# Mutating a minibinder against a bacterial multi-ubiquitin domain-containing protein

The target is a multi-ubiquitin domain-containing protein from bacteria.

Target sequence: MASKNTDTIFVNTIEHEVPHEKISYATLIAMAFPGATGSNYIVKYYKGSSDKPTGTLPPSGEVMVKNDMDFRITGTGES

Starting binder sequence: SRAQAAAEAELARHFIALEAEQEDPVIREVVRDDRTLARNLFRREVRRRRAAGGISDGEIERLKDAFIERDMKSARRLVEILKETRAAERARQ

This is the structural model for those sequences.
Amino acid sequence: MASKNTDTIFVNTIEHEVPHEKISYATLIAMAFPGATGSNYIVKYYKGSSDKPTGTLPPSGEVMVKNDMDFRITGTGES
Amino acid sequence: SRAQAAAEAELARHFIALEAEQEDPVIREVVRDDRTLARNLFRREVRRRRAAGGISDGEIERLKDAFIERDMKSARRLVEILKETRAAERARQ
């Protein structure tokens, strides 16, 4: 059997299990703030790949998920 | 409320102490950002509970304790990640 196809990540300190594949800005803000949409959030990540261990994900962007990756999401549209 | 303001101040003091432990200005800035995020998430949760049926001063205090425990563990983990990342970055330069 192949190894598991999911990773554990943290979104605003809350643990989530997600597929081991690219995750979008839109998906991340909805995980952080249910019902949230738009482009007014700042999505930062830590413990990314060795090539890009930290970064800011733009609204049109995706990033490859890695186990224990840590996302911090802030913005004015959180209601 | 006075209880919420006191809780936010106590939460902030933990982050301020963690920031003061750091020499690296990049790490200090990240801890300051995480302090702001923690306060905003705390305020959001209090707001949600008020809307759902209200929240007592005792519940605010317990929520503050939960946020301190979880958020400081998370913040210290993030500091360690950043120390490793920046050490690797300097080695490449």
């Amino acid at each position: 059997m192949a190894s598991k196809n999911t990773d554990t990540i943290f979104v605003n300190t809350i643990e989530h299990e997600v597929p081991h594949e690219k995750i979008s800005y839109a998906t991340l803000i909805a995980m952080a703030f249910p019902g949230a949409t738009g482009s007014n959030y700042i999505v930062k990540y830590y413990k990314g790949s060795s090539d890009k261990p930290t970064g800011t994900l733009p609204p049109s962007g995706e990033v490859m998920v890695k186990n224990d990756m840590d996302f911090r999401i802030t913005g004015t549209g959180e209601s | 409320s006075r209880a919420q303001a006191a809780a936010e101040a106590e939460l902030a003091r933990h982050f301020i102490a963690l920031e003061a432990e750091q020499e690296d200005p990049v790490i200090r800035e990240v801890v300051r950002d995480d302090r702001t995020l923690a306060r905003n998430l705390f305020r959001r949760e209090v707001r949600r509970r008020r809307a759902a049926g209200g929240i007592s001063d005792g519940e605010i205090e317990r929520l503050k304790d939960a946020f301190i425990e979880r958020d400081m563990k998370s913040a210290r983990r993030l500091v360690e990640i950043l120390k490793e990342t920046r050490a690797a970055e300097r080695a490449r330069q």

Every structure here is computed, and the effect of each mutation is inferred from those predictions rather than measured.

1. What happens with S to D at position 74, in the binder's third helix? The mutation is predicted to be severely damaging. The original serine rests against the target's T13 and hydrogen bonds to its R72, whereas the aspartate variant cannot be placed reliably on the target. An acid might seem a natural partner for arginine, but this spot may have no room for a larger, charged group. The serine stays.

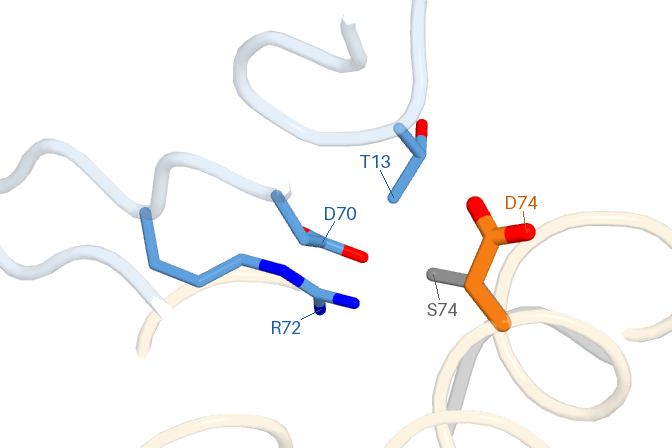
S to D at position 74, overlaid on the earlier design's pose, with the old side chain in gray, the new one in orange and target residues T13, D70 and R72 in blue. Only one of the repeated predictions is pictured each time, with dashes for its possible hydrogen bonds; some don't hold up in repeat predictions, and the text doesn't count them.

2. How does I to N at position 81, further along the same helix, fare? It is predicted to be advantageous, making this variant the best design so far. Both side chains lie against the target's K47, and a polar amide may suit that charged neighbor better than isoleucine does. The contacts do not really explain the gain, though: the binder's R77 loses its salt bridge to target D70 and its hydrogen bond to the backbone of target D68.

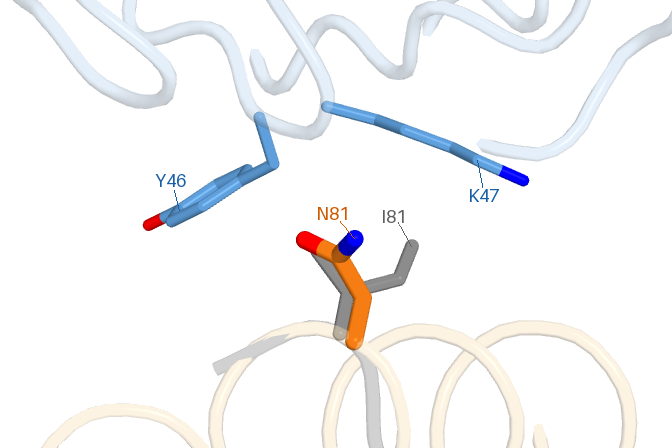
I to N at position 81, beside the target's Y46 and K47.

3. With N81 carried forward, what does T to E at position 85 do? The change is predicted to be tolerated, with no clear difference, and is not kept. This third-helix threonine sits against P53 in a target loop, while glutamate only grazes the target's K47, P53 and T54. Close packing here appears to be dispensable.

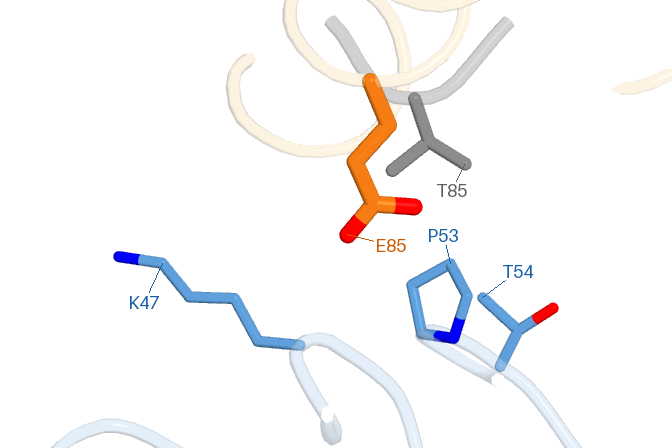
T to E at position 85, with target residues K47, P53 and T54.

4. Does A to E at position 6, in the first helix, make a difference? The predicted effect is neutral. Neither residue keeps up any contact with the target, so the added negative charge presumably has nothing to act on across the interface. The alanine remains.

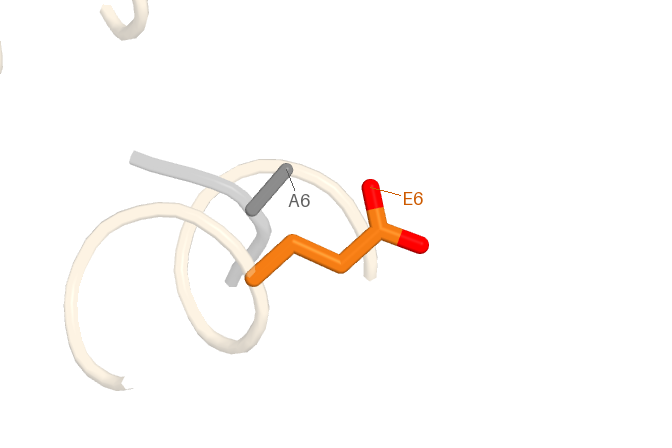
A to E at position 6, with no target residue near enough to show.

5. What about pairing I to E at position 16 with T to E at position 85? The pair is predicted to be tolerated but brings no gain, so neither mutation is adopted. Position 16, in the first helix, has no lasting contact with the target before or after. At position 85, threonine's packing against target P53 again gives way to a light brush with K47, P53 and T54.

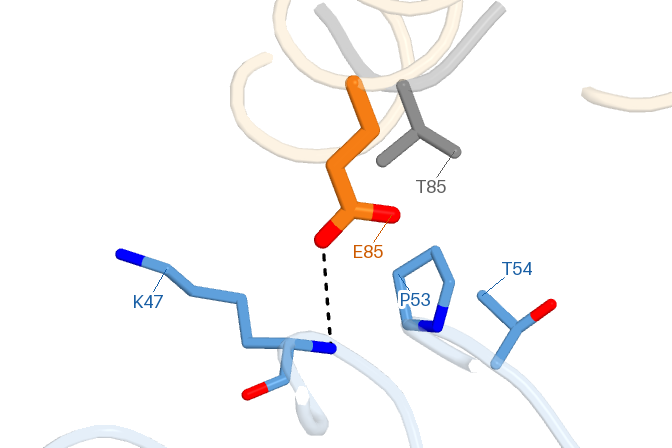
T to E at position 85 in this double variant, near the target's K47, P53 and T54.

6. And what about pairing D to F at position 71 with T to E at position 85? This combination is predicted to be advantageous, and both mutations join N81 in the best design so far. In the third helix, D71 hydrogen bonds to the target's T13, and F71 packs against that residue instead. The binder's E85 now rests on target P53, and its D34 gains packing against target R72. Since E85 alone is neutral in variant 3, phenylalanine probably makes the difference, perhaps by covering the methyl group of T13, although it may need E85 alongside it.

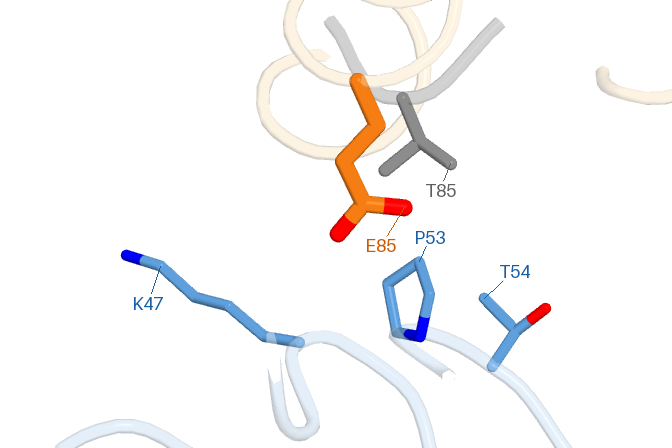
T to E at position 85, shown among target residues K47, P53 and T54.

7. How does the design respond to L to I at position 37, in the second helix? Conservative as it looks, the swap is predicted to be highly damaging, and leucine is retained. Both residues touch the target's N12, R72 and T74, but the binder's R70 loses its hydrogen bond to target T13. Isoleucine branches closer to the backbone than leucine, which may alter how the binder seats itself on this patch.

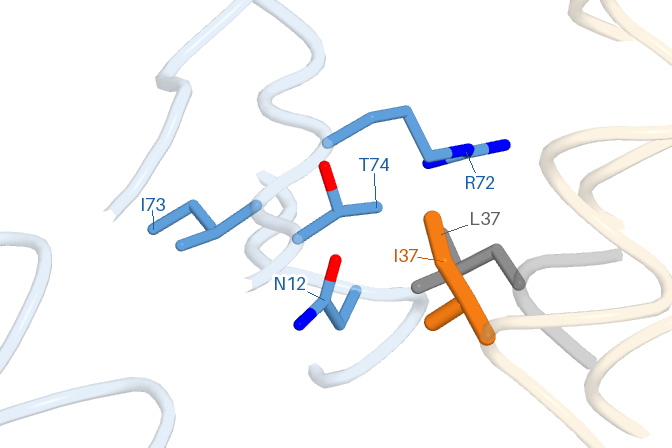
L to I at position 37, with the target's N12, R72, I73 and T74.

8. What comes of V to I at position 79, in the third helix? It is predicted to be tolerated, leaving the best design so far unchanged. Neither side chain engages the target consistently, which is probably why an extra carbon matters so little here.

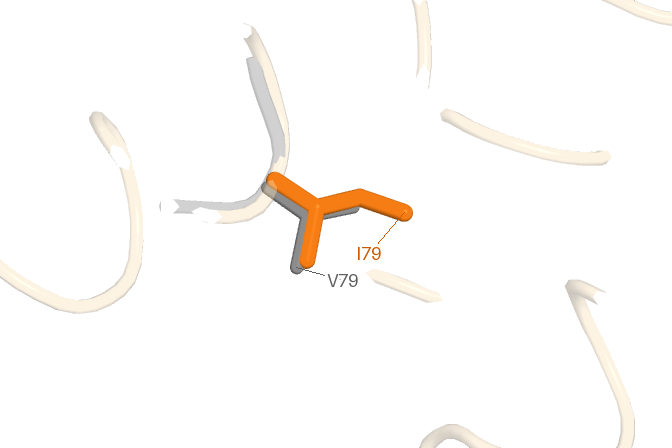
V to I at position 79, with no target residue within drawing distance.

9. What if the second helix takes both D to F at position 34 and L to I at position 41? Together they are predicted to be severely damaging, and both are dropped. Beforehand, D34 packs against the target's R72 and forms a salt bridge with it, while L41 lies on the target's N12 and F33. Afterward, no dependable arrangement of the complex emerges. Losing the charge pair and reshaping the leucine are both plausible causes, and this variant cannot separate them.

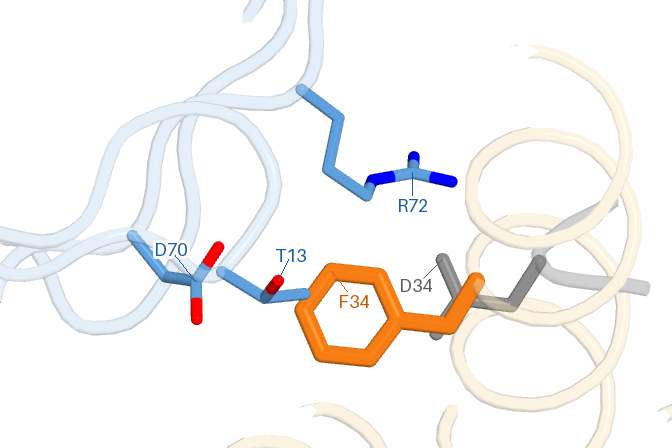
D to F at position 34, with target residues T13, D70 and R72.

10. Does R to A at position 48, later in the second helix, change anything? The prediction is that it is tolerated, with no benefit, so the arginine stays. It has no stable partner on the target, and neither does alanine, so removing the long, charged side chain seems to cost the interface nothing.

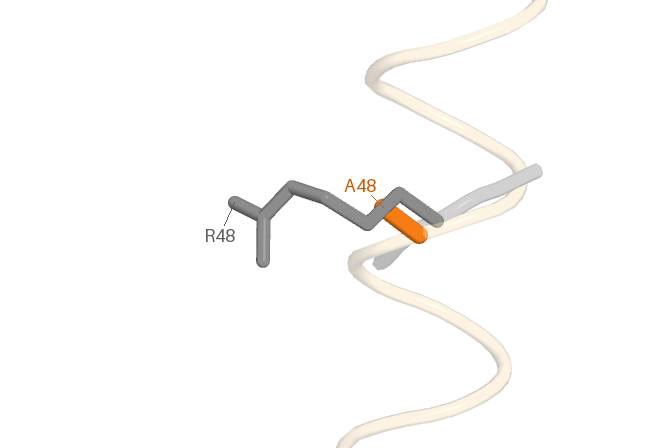
R to A at position 48, with no target residue close enough to appear.

11. How does A to E at position 6 fare now that the binder carries F71 and E85? Once again it is predicted to be neutral and is left out. This first-helix position still makes no persistent contact with the target as either alanine or glutamate.

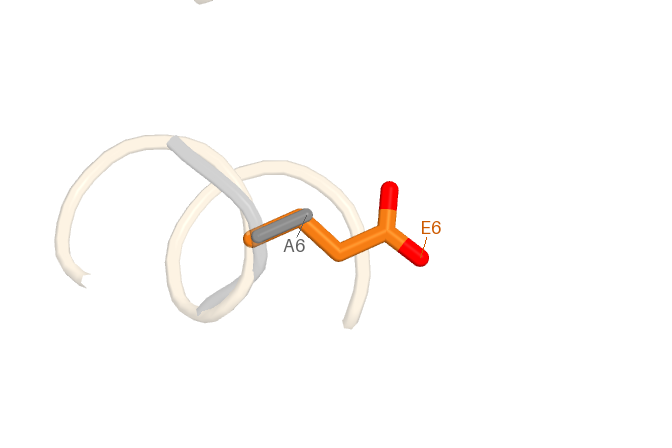
A to E at position 6, too far from the target for any of its residues to be drawn.

12. What is the effect of D to E at position 34? This mutation is predicted to be damaging, and aspartate keeps its place. Glutamate preserves both the packing and the salt bridge with the target's R72, so the contacts alone do not account for the decline. One possibility is that the longer, more flexible side chain reaches the same arginine with poorer geometry.

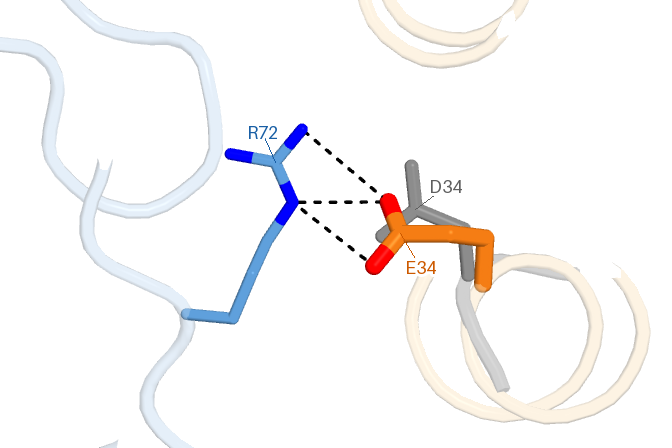
D to E at position 34, next to the target's R72.

13. What happens when A to E at position 6 is combined with I to E at position 16? The two are predicted to be tolerated, roughly matching the best design so far without replacing it. Both first-helix positions remain without steady target contacts, in keeping with their quiet behavior in earlier variants.

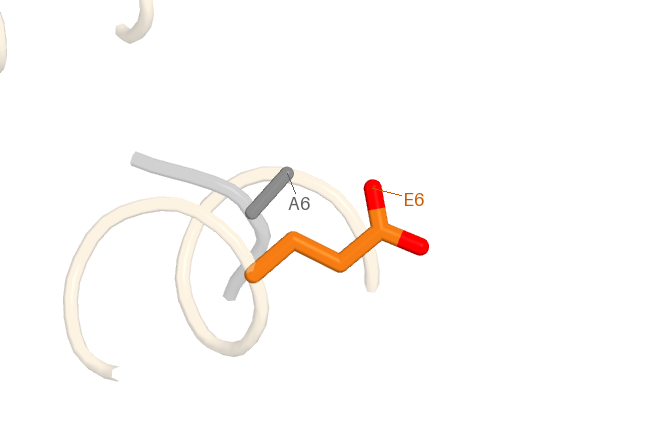
A to E at position 6 in this double variant, with no target residue in range.

14. How about V to Y at position 30 together with L to Y at position 78? The result is predicted to be strongly damaging, and neither tyrosine is kept. V30, in the second helix, and L78, in the third, both press against Y46 on a target strand. The new rings still touch Y46, but packing is lost between binder D34 and target R72, and between binder E85 and target P53. The added bulk may prop the surfaces apart, though neither mutation can be singled out.

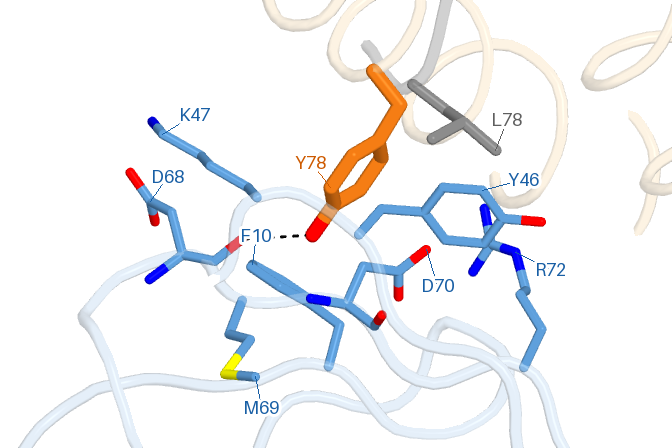
L to Y at position 78, with target residues including F10, Y46, K47, D70 and R72.

15. What does L to M at position 37 do? It is predicted to be damaging, though less so than isoleucine, and is not adopted. Like leucine, methionine reaches the target's N12, R72 and T74, but the binder's D34 no longer packs against target R72, nor its R70 against target I14. With both hydrophobic substitutes falling short, this site seems to favor leucine's particular shape.

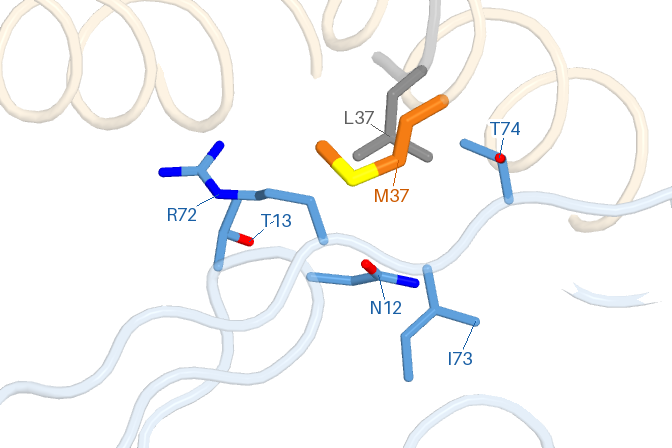
L to M at position 37, with the target's N12, T13, R72, I73 and T74.

16. What follows from L to Y at position 41? The mutation is predicted to be very damaging, so leucine stays. Tyrosine keeps the contacts with the target's N12 and F33, and adds hydrogen bonds to N12 and to the backbone of target A32. Meanwhile, the binder's D34 and L37 both lose their packing against target R72. The larger ring may win its local bonds at the expense of the fit along the rest of the helix.

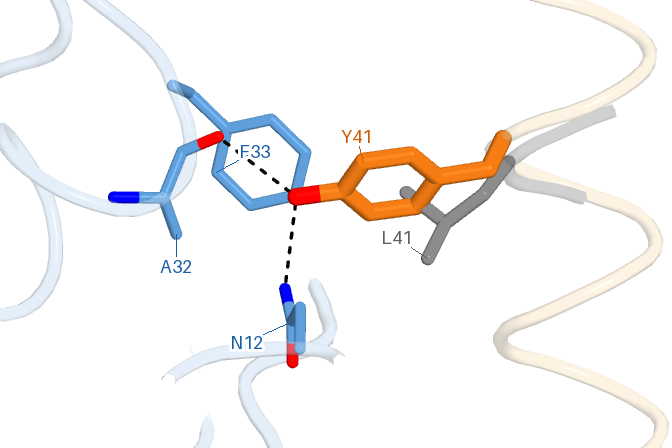
L to Y at position 41, beside target residues N12, A32 and F33.

17. How does L to R at position 78 play out? Arginine is predicted to be severely damaging here and is discarded. It lies against the target's Y46, as leucine does, and adds a salt bridge to target D70. However, the binder shifts on the target, and target R72 loses both its packing with binder D34 and its hydrogen bond with binder S74. The new charge pair apparently cannot make up for that disturbance.

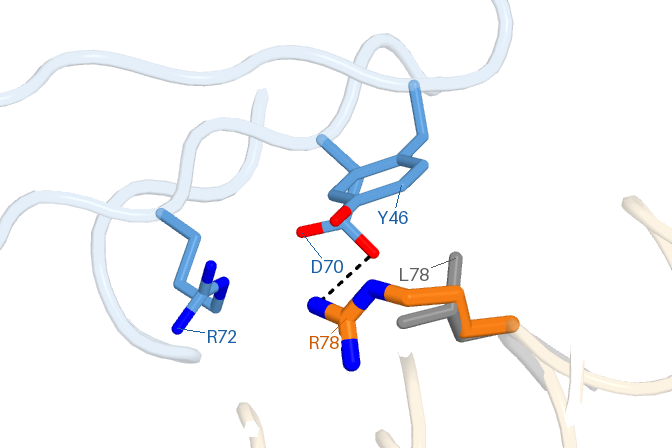
L to R at position 78, with the target's Y46, D70 and R72.

18. And L to H at position 78? This too is predicted to be strongly damaging, and the leucine remains. Histidine maintains contact with the target's Y46 and also packs against and hydrogen bonds to its R72, while the binder's D34 stops packing against that arginine. Taken with variant 17, this suggests that a nonpolar fit against Y46 is worth more here than added polar bonds.

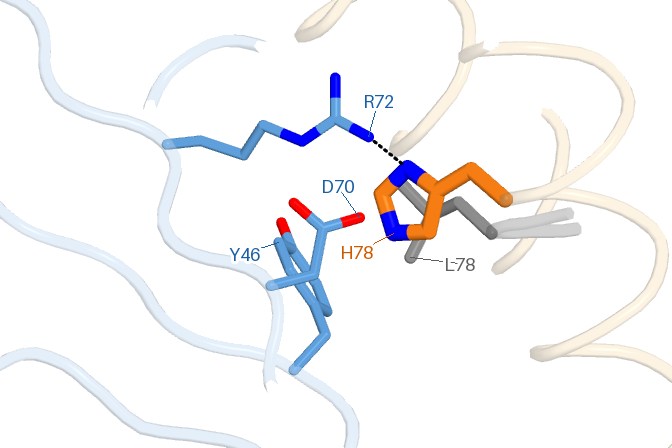
L to H at position 78, near target residues Y46, D70 and R72.

19. What happens with L to Y at position 41 plus L to W at position 78? The pair is predicted to be severely damaging and is not carried forward. The leucines cover the target's N12 and F33 at one site and its Y46 at the other, whereas the doubly aromatic variant has no reliable placement on the target. Y41 is already very damaging alone, so the tryptophan's own share is unknown.

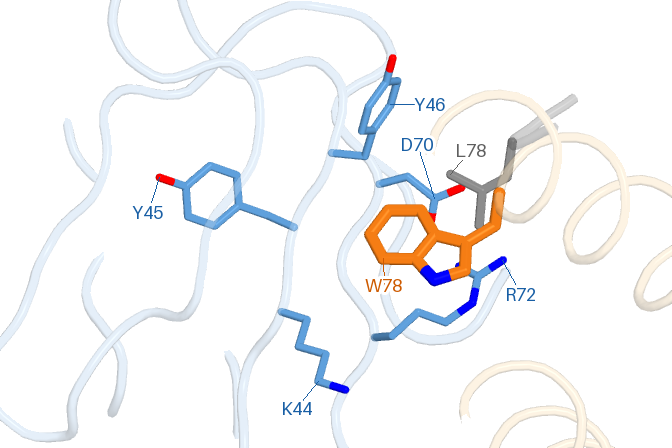
L to W at position 78, with the target's K44, Y45, Y46, D70 and R72.

The best design overall is variant 6, which is predicted to be far better than the starting binder. It carries D to F at position 71, I to N at position 81 and T to E at position 85, and its interface is modelled with confidence.

Final binder sequence: SRAQAAAEAELARHFIALEAEQEDPVIREVVRDDRTLARNLFRREVRRRRAAGGISDGEIERLKDAFIERFMKSARRLVENLKEERAAERARQ

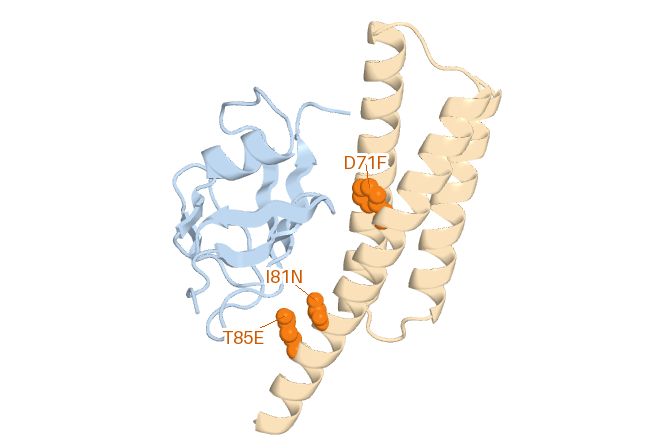
The final complex, with the target in pale blue, the binder in pale orange and the side chains that differ from the start as orange spheres.

So what does this target want from a binder? The predictions favor a close fit of the second and third helices around the target's R72 and Y46. Around R72, they prefer a short acid at binder position 34, leucine at 37 and a small, hydrogen-bonding serine at 74. Leucine is also preferred at 41, against the target's N12 and F33, and at 78, which joins binder V30 on target Y46. The final model also has salt bridges from binder D33 to target K44 and from binder R47 to target E78, while the binder's R44, R70 and R77 lie on the target's F33, T13 and F10, respectively. No variant tests those positions.

The predicted gains lie along the third helix: a small polar amide at 81, beside the target's K47, and phenylalanine at 71, against its T13, accompanied by glutamate at 85. The changes tried at binder positions 6, 16, 48 and 79, which lack lasting target contacts, make little difference.

The predictions argue against placing bulky aromatic or charged side chains where the interface leucines sit, and against an acid at binder position 74. Even close substitutes at 34 and 37 are disfavored. Above all, a new hydrogen bond or salt bridge appears to be a poor trade when it loosens the packing around the target's R72.